# Fitting a minibinder across a β-sheet and its aromatic flank

This site posed a mixed chemical problem: a binder had to cover nonpolar and aromatic side chains while satisfying the backbone hydrogen bonds of an exposed strand edge. The target was a pyridoxamine 5'-phosphate oxidase N-terminal domain-containing protein from Chloroflexota.

Target sequence: MLLTAARRAYLDELHYAVIATVNANATIQQTVVWYLLDGDEIRFSVGANSVKVRNLQRNPTISVMIADGKRYLTLQGQATVETFDPELRRRLALRYLGPEGADAWLQRRPDAPRMSVRVRLEKAYGQGV

Starting 84-residue minibinder: SEEEAQEDEELRESPESKKAISDLLTGYNALQEYYRNNPEMTEEEFRQAMKQLLADFKEAAKKAGVKGLDKMNFSFNEFDDDDQ

This is the structural model for those sequences.
Amino acid sequence: MLLTAARRAYLDELHYAVIATVNANATIQQTVVWYLLDGDEIRFSVGANSVKVRNLQRNPTISVMIADGKRYLTLQGQATVETFDPELRRRLALRYLGPEGADAWLQRRPDAPRMSVRVRLEKAYGQGV
Amino acid sequence: SEEEAQEDEELRESPESKKAISDLLTGYNALQEYYRNNPEMTEEEFRQAMKQLLADFKEAAKKAGVKGLDKMNFSFNEFDDDDQ
């Protein structure tokens, strides 16, 4: 079982994730993202015109690492890029900024088109979790 | 072992790169907590502080020669669109 109770608890703690996607030239792009765990999937929001979206549409392989001092959890799987989900964007803002911060944040969007990403997990490994 | 080999490959960032990423994420957490607890900090000030933290991380990683990190397009996905 990839997501034990301990790993779910770790993912529910407030952390930032570093995702890795594969560039057209086979190098790696890494991006810090807000994420949440929705059921058994990692979800995050992205800019529609971003390199990471183009990368994932070409090669859906993705790595998600959540590190906190000596603890870390790395999740690997396949990403699906979906149309904009305003509820996901709102949930992410609330999770990271709290109610007042999220309200201010959401008033500034959308300066640029957004899309959502859902990661179906295939492997998990870590330390301390 | 097949799983161990893949883990080694996928964890192939040097100890220096892992520490650098961990320090960045720790900085984000601290700034996030500060923003939540300091209602006088505006959203724009928060954005600029987050962008500065990322800029400092990129400069430090480049200066230290941390392989892979100096070429990475690290962005805070919700705050900028320089990932174009």

All structures and binding effects described here were computed, and none was measured. Each step was compared with the parent, meaning the best design up to that point. Replacements always refer to the binder.

## The strand edge and neighboring helices

Step 1, S75N, changed a binder strand serine whose backbone paired with target Val32. Predicted affinity fell, and no reliable complex emerged. Asparagine retains the same backbone groups, so its poorer fit to strand geometry may have mattered.

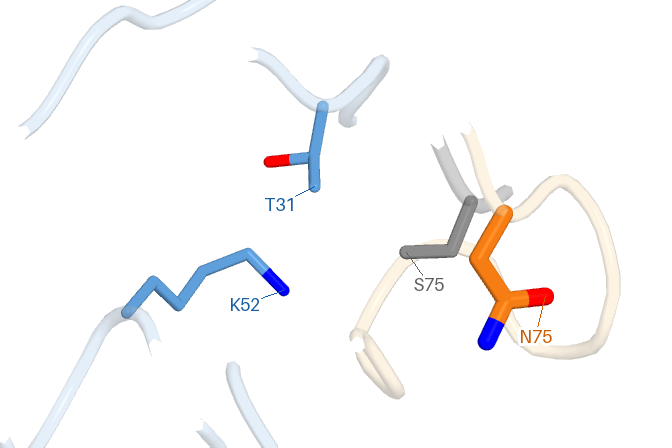
S75N near target Thr31 and Lys52, with the old side chain gray, the new one orange and target residues blue. Throughout, dashed lines are the polar contacts of just the one model drawn; some don't hold up in repeat predictions, and the text doesn't count them.

Step 2, E44H, replaced a helix 3 glutamate that only grazed target Arg108. The calculation disfavored it and left the binding mode uncertain. Even without close contact, a negative charge may have helped near that arginine.

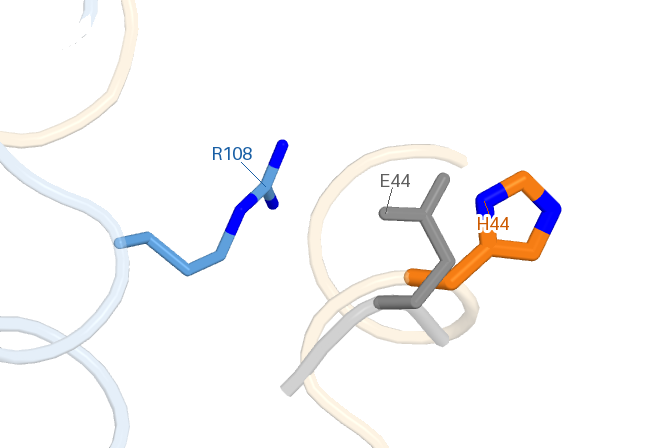
E44H beside target Arg108.

In step 3, I21F altered a helix 2 isoleucine resting on target Met65. The variant was expected to be a weaker binder and could not be placed reliably. The rigid ring was perhaps too bulky there.

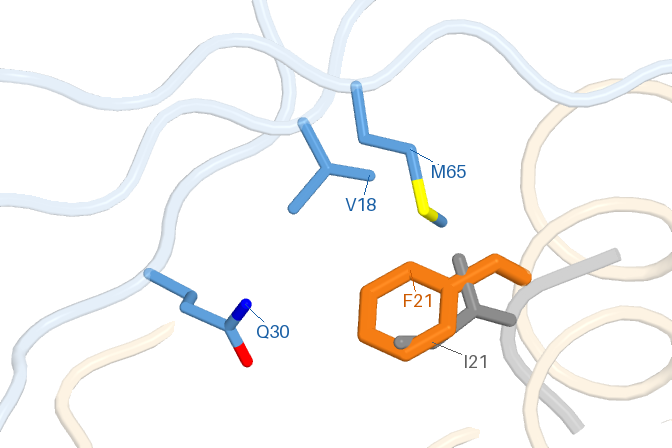
I21F with target Val18, Gln30 and Met65.

Step 4 was E43R/Q84D. Binder Glu43, in helix 3, lay against target Trp105, while the terminal Gln84 brushed target Val51 and Arg54. The pair was predicted to be deleterious, with no dependable pose. Repulsion from target Arg108 was plausible, but neither replacement was tested alone.

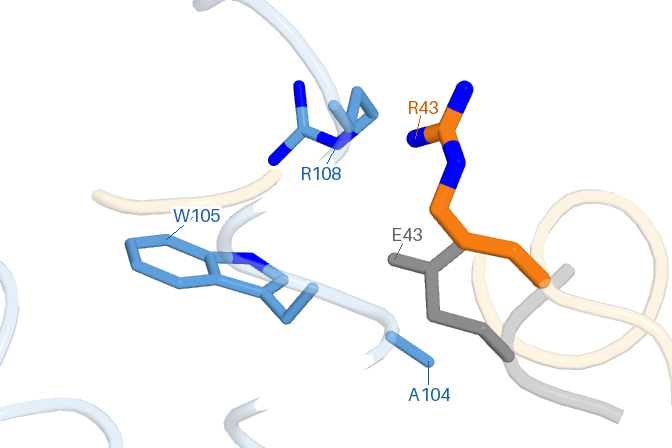
E43R near target Trp105 and Arg108.

Step 5, E7W/R36W, changed a helix 1 glutamate with no lasting contact and a helix 2 arginine that hydrogen-bonded to the target backbone at Arg95 and Tyr96 and touched Leu97. Predicted affinity fell and the docking became uncertain. Losing those bonds could explain this, though either tryptophan might have contributed.

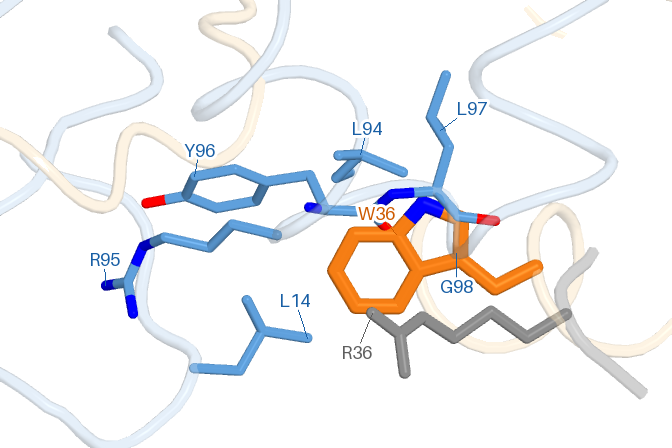
R36W with target Arg95, Tyr96 and Leu97.

Step 6, N77Y, lay in the loop after the binder's strand. The asparagine had paired with target Val32, contacted Val33 and Val46, and hydrogen-bonded to Lys52 and the Ser45 backbone. Tyrosine was disfavored, yielding no trustworthy complex. Its long ring probably could not reproduce that compact polar network.

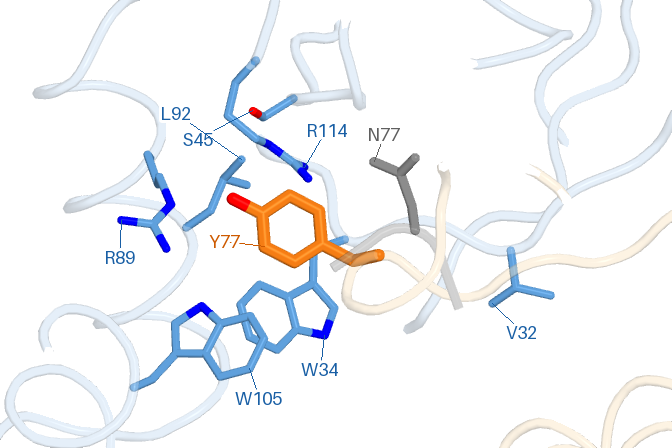
N77Y among target Val32, Trp34 and Ser45.

Step 7, R36F/N77D, revisited the binder residues bonded to the target backbone around Tyr96 and Ser45. A weaker binder was expected, and its placement was unresolved. Neither new side chain can donate a hydrogen bond, which suggested a cause without showing which loss mattered.

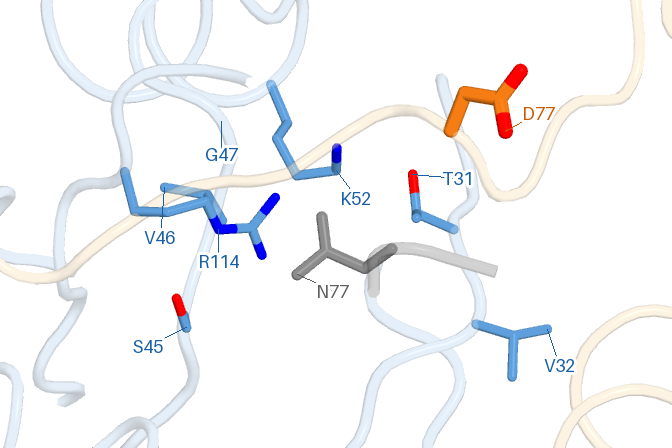
N77D with target Val32, Ser45 and Lys52.

## The patch around target Tyr16, Trp34 and Leu97

Step 8, N29P, replaced a helix 2 asparagine lying against target Tyr16. It was predicted to be deleterious and gave no clear pose. Proline lacks a backbone NH and likely distorted the helix.

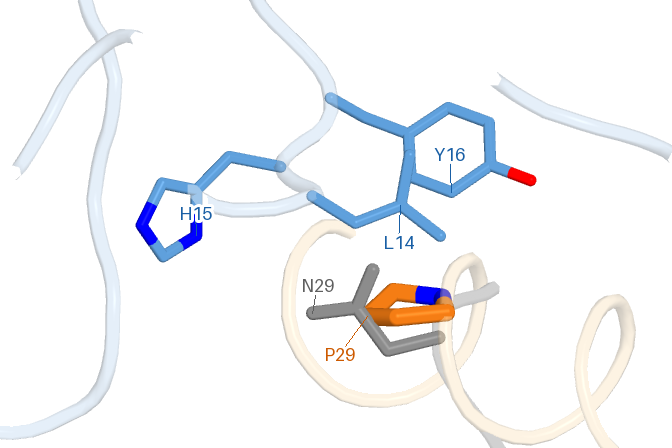
N29P near target Leu14, His15 and Tyr16.

In step 9, F46D exchanged a helix 3 phenylalanine that contacted target Leu97. Predicted affinity fell, without a credible bound arrangement. A carboxylate would presumably be costly to bury beside leucine.

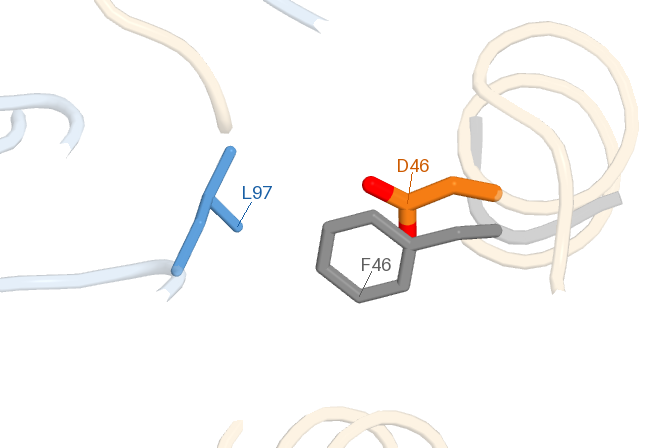
F46D beside target Leu97.

Step 10, Y35S, changed a helix 2 tyrosine covering target Leu97 and Gly101. The calculation disfavored serine and could not settle the interface. The short side chain probably left that surface uncovered.

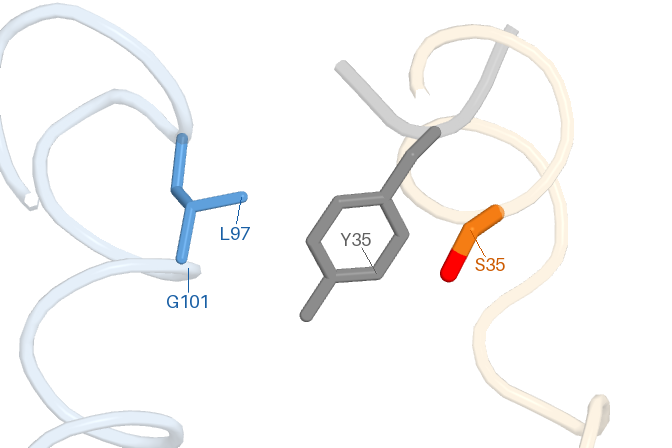
Y35S with target Leu97 and Gly101.

Step 11, E78H, altered a loop glutamate that lay against target Trp34 and Trp105 and bonded through its backbone to Arg109. This variant was expected to bind more weakly, and its geometry was uncertain. Losing negative charge near the target's arginines may have hurt. The starting design remained the parent.

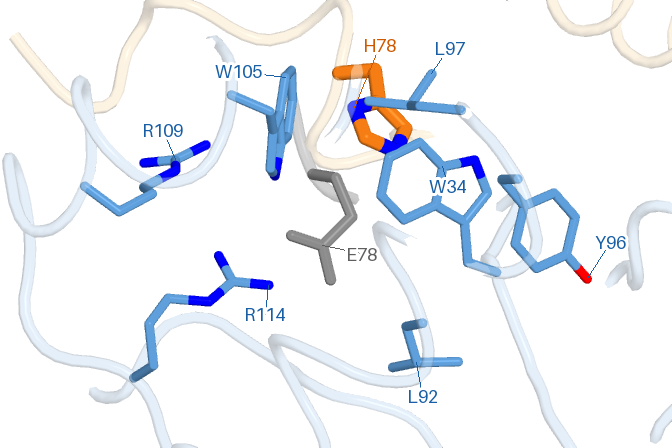
E78H among target Trp34, Trp105 and Arg109.

## The sheet face and its margins

Step 12, E9F, replaced a helix 1 glutamate that had no persistent target contact. Predicted affinity rose, and the variant became the parent. The phenylalanine had no steady partner either, so direct contacts did not explain the gain. Elsewhere, binder Arg12 reached target Ile28, binder Asn29 bonded to the target's Tyr16 backbone, and binder Glu43 formed a salt bridge with target Arg109. Binder Arg36 and Phe46 lost their packing against target Leu97, suggesting a shift in seating.

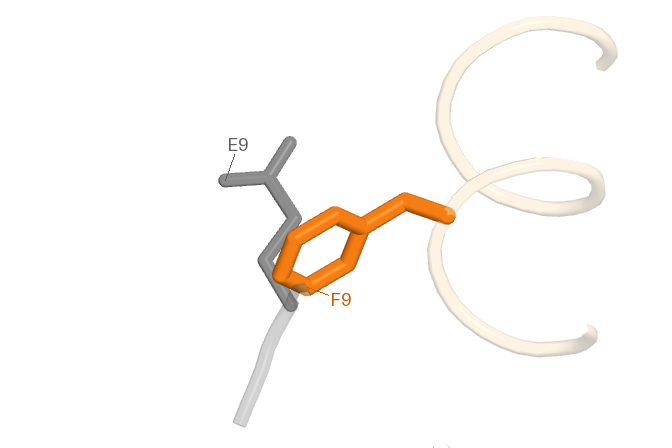
E9F, with no target residue close enough to draw.

Step 13, S22H, changed a helix 2 serine hydrogen-bonded to the backbone of target Gly69. Predicted affinity fell sharply, and no convincing complex remained. A small hydroxyl probably fitted against this loop where an imidazole could not.

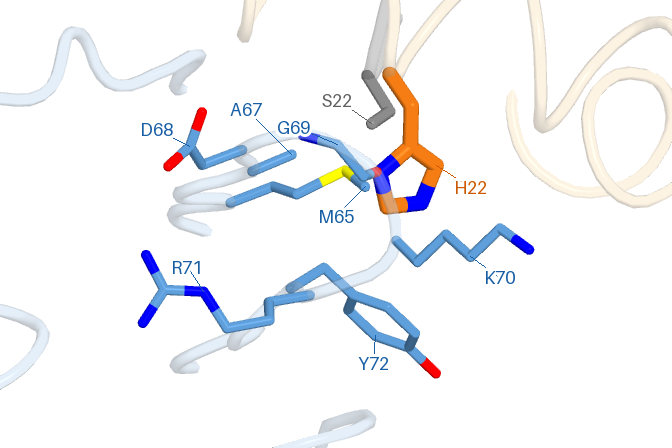
S22H near target Asp68, Gly69 and Tyr72.

Step 14, E2Q/D8L, made two replacements in helix 1. Binder Glu2 had no stable partner, and Asp8 merely skimmed target Ala26, Thr27 and Ile28. The pair was strongly favored by the calculation and was carried forward.

The new Gln2 hydrogen-bonded to target Glu122, while Leu8 nestled against target Val22, Ala26 and Ile28. Binder Arg12 also gained packing with target Ala20 and a hydrogen bond to Ser63. Relieving repulsion between acids and covering a nonpolar patch were both reasonable explanations, but their shares could not be separated.

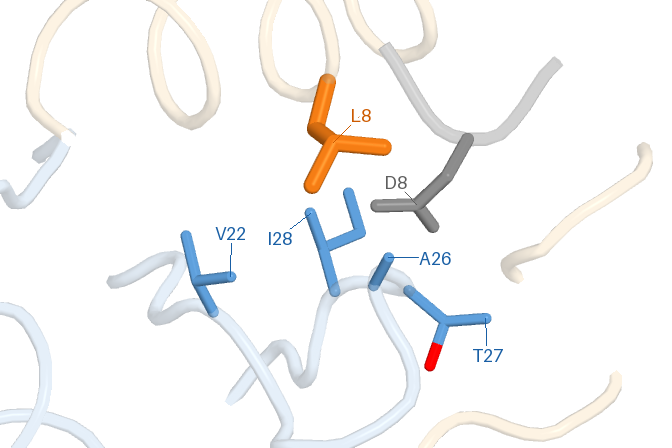
D8L with target Val22, Ala26, Thr27 and Ile28.

In step 15, L69S replaced a loop leucine that made only glancing contact with target Gln30. It was predicted to be highly deleterious, leaving the pose undetermined. So slight a contact hardly explained this, and the leucine may instead have supported the binder's own fold ahead of its strand.

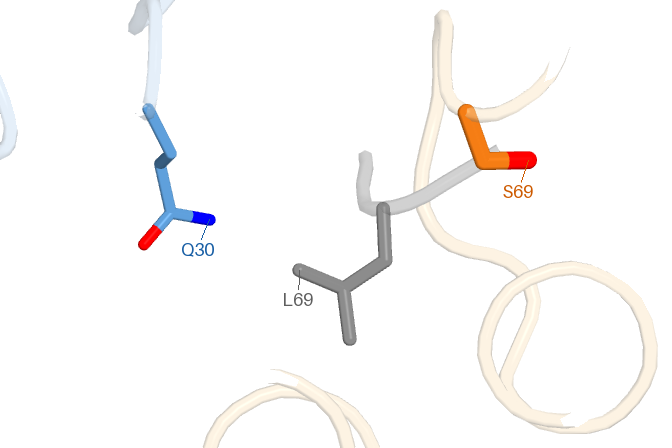
L69S beside target Gln30.

## The aromatic flank and the binder's tail

Step 16, Q32L, changed a helix 2 glutamine that touched target Leu14 and Tyr16 and hydrogen-bonded to Tyr16 and the Tyr96 backbone. The result was expected to be a stronger binder and became the parent.

Leucine settled against target Tyr16, Trp34 and Leu97, suggesting that nonpolar burial outweighed the amide's bonds. Binder Tyr28 and Asn29 gained hydrogen bonds to target Trp34 and Tyr16, respectively, which may have compensated. Binder Phe9 also met target Thr21, while binder Leu8 lost contact with target Ile28.

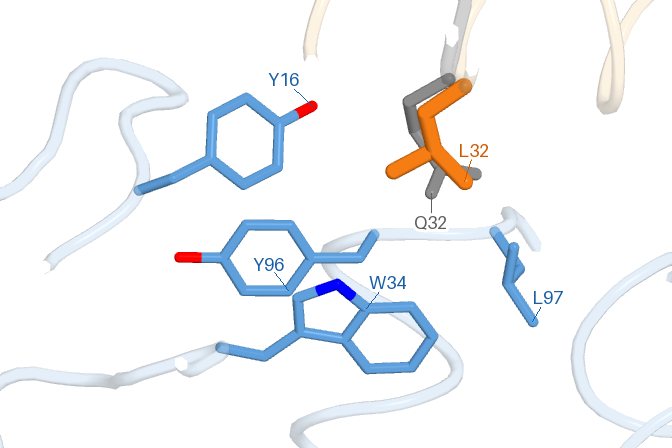
Q32L among target Tyr16, Trp34, Tyr96 and Leu97.

Step 17 was F74Y/D82I. The binder's strand residue Phe74 had rested on target Gln30, and its tail residue Asp82 had touched target Ser50 and formed a salt bridge with Lys52. Predicted affinity fell. Neither new residue held a steady contact, and binder Phe9, Tyr35 and Asn77 lost interactions with target Thr21, Arg108 and Lys52, respectively. The missing salt bridge and the added hydroxyl were both possible causes.

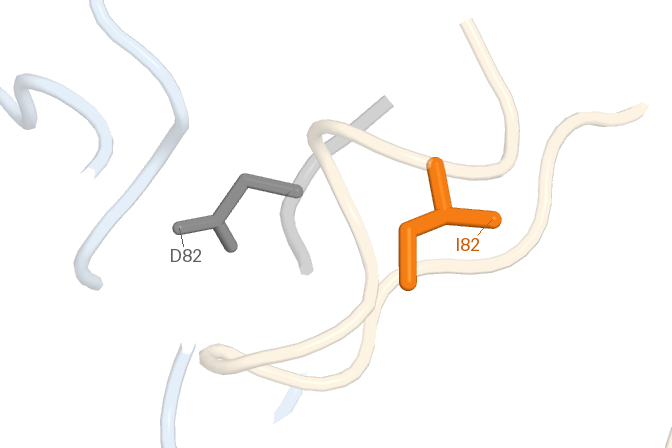
D82I, with no target residue near enough to show.

Step 18, E78I, replaced the loop glutamate that now bonded to the backbone of target Trp34 and lay against Trp34 and Trp105. The calculation disfavored it. Isoleucine contacted target Tyr16, Val32 and Trp34, but gave up that bond and the Trp105 contact. The contacts gained in step 16 by binder Phe9, Tyr28 and Asn29 also disappeared. New ones from binder Gln6, Leu8 and Asp80 to target Gln76, Ile28 and Arg89 apparently did not make up for this. As with histidine earlier, the result suggested that the carboxylate mattered.

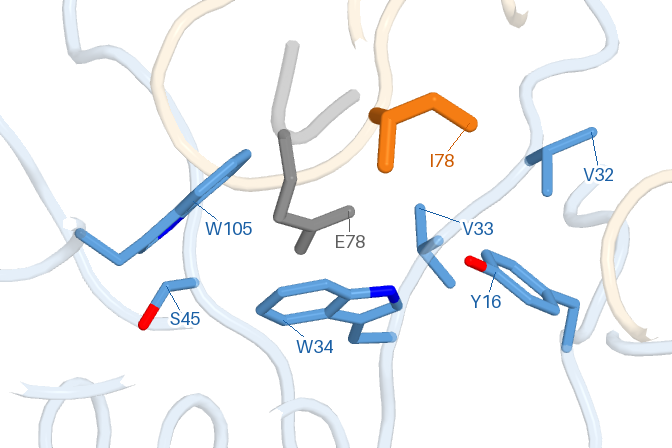
E78I with target Tyr16, Val32, Trp34 and Trp105.

## The whole interface

The best design came from step 16 and carried E2Q/D8L/E9F/Q32L. Its predicted affinity was far above that of the start, and its interface was modelled with confidence.

Final sequence: SQEEAQELFELRESPESKKAISDLLTGYNALLEYYRNNPEMTEEEFRQAMKQLLADFKEAAKKAGVKGLDKMNFSFNEFDDDDQ

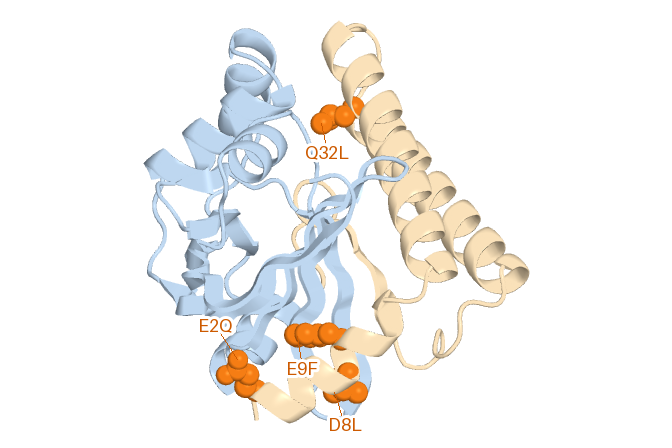
The final complex, with the target pale blue, the binder pale orange and side chains differing from the start as orange spheres.

The predictions favored nonpolar coverage in two regions. On the sheet face, binder Leu8 covered target Val22 and Ala26, Phe9 ultimately lay over the area around target Ala20, Ile28 and Thr61, and Ile21 met target Val18 and Met65. Around target Tyr16, the load fell on binder Leu25, Tyr28 and Leu32.

Between these regions, binder residues 71 to 77 paired with the target's strand edge from Ile28 to Val32. The favored design kept compact polar side chains at binder Ser22, Ser75 and Asn77, a neutral amide at Gln2, a hydrogen-bond donor at Arg36, and acids at Glu43, Glu44, Glu78 and Asp82, although some were tested only in pairs.

The calculations argued against extra bulk at binder positions 21, 22 and 77, proline within helix 2, and removing acids near the target's basic residues. They also disfavored small polar substitutes for binder Tyr35, Phe46 and Leu69, even where direct target contact was slight.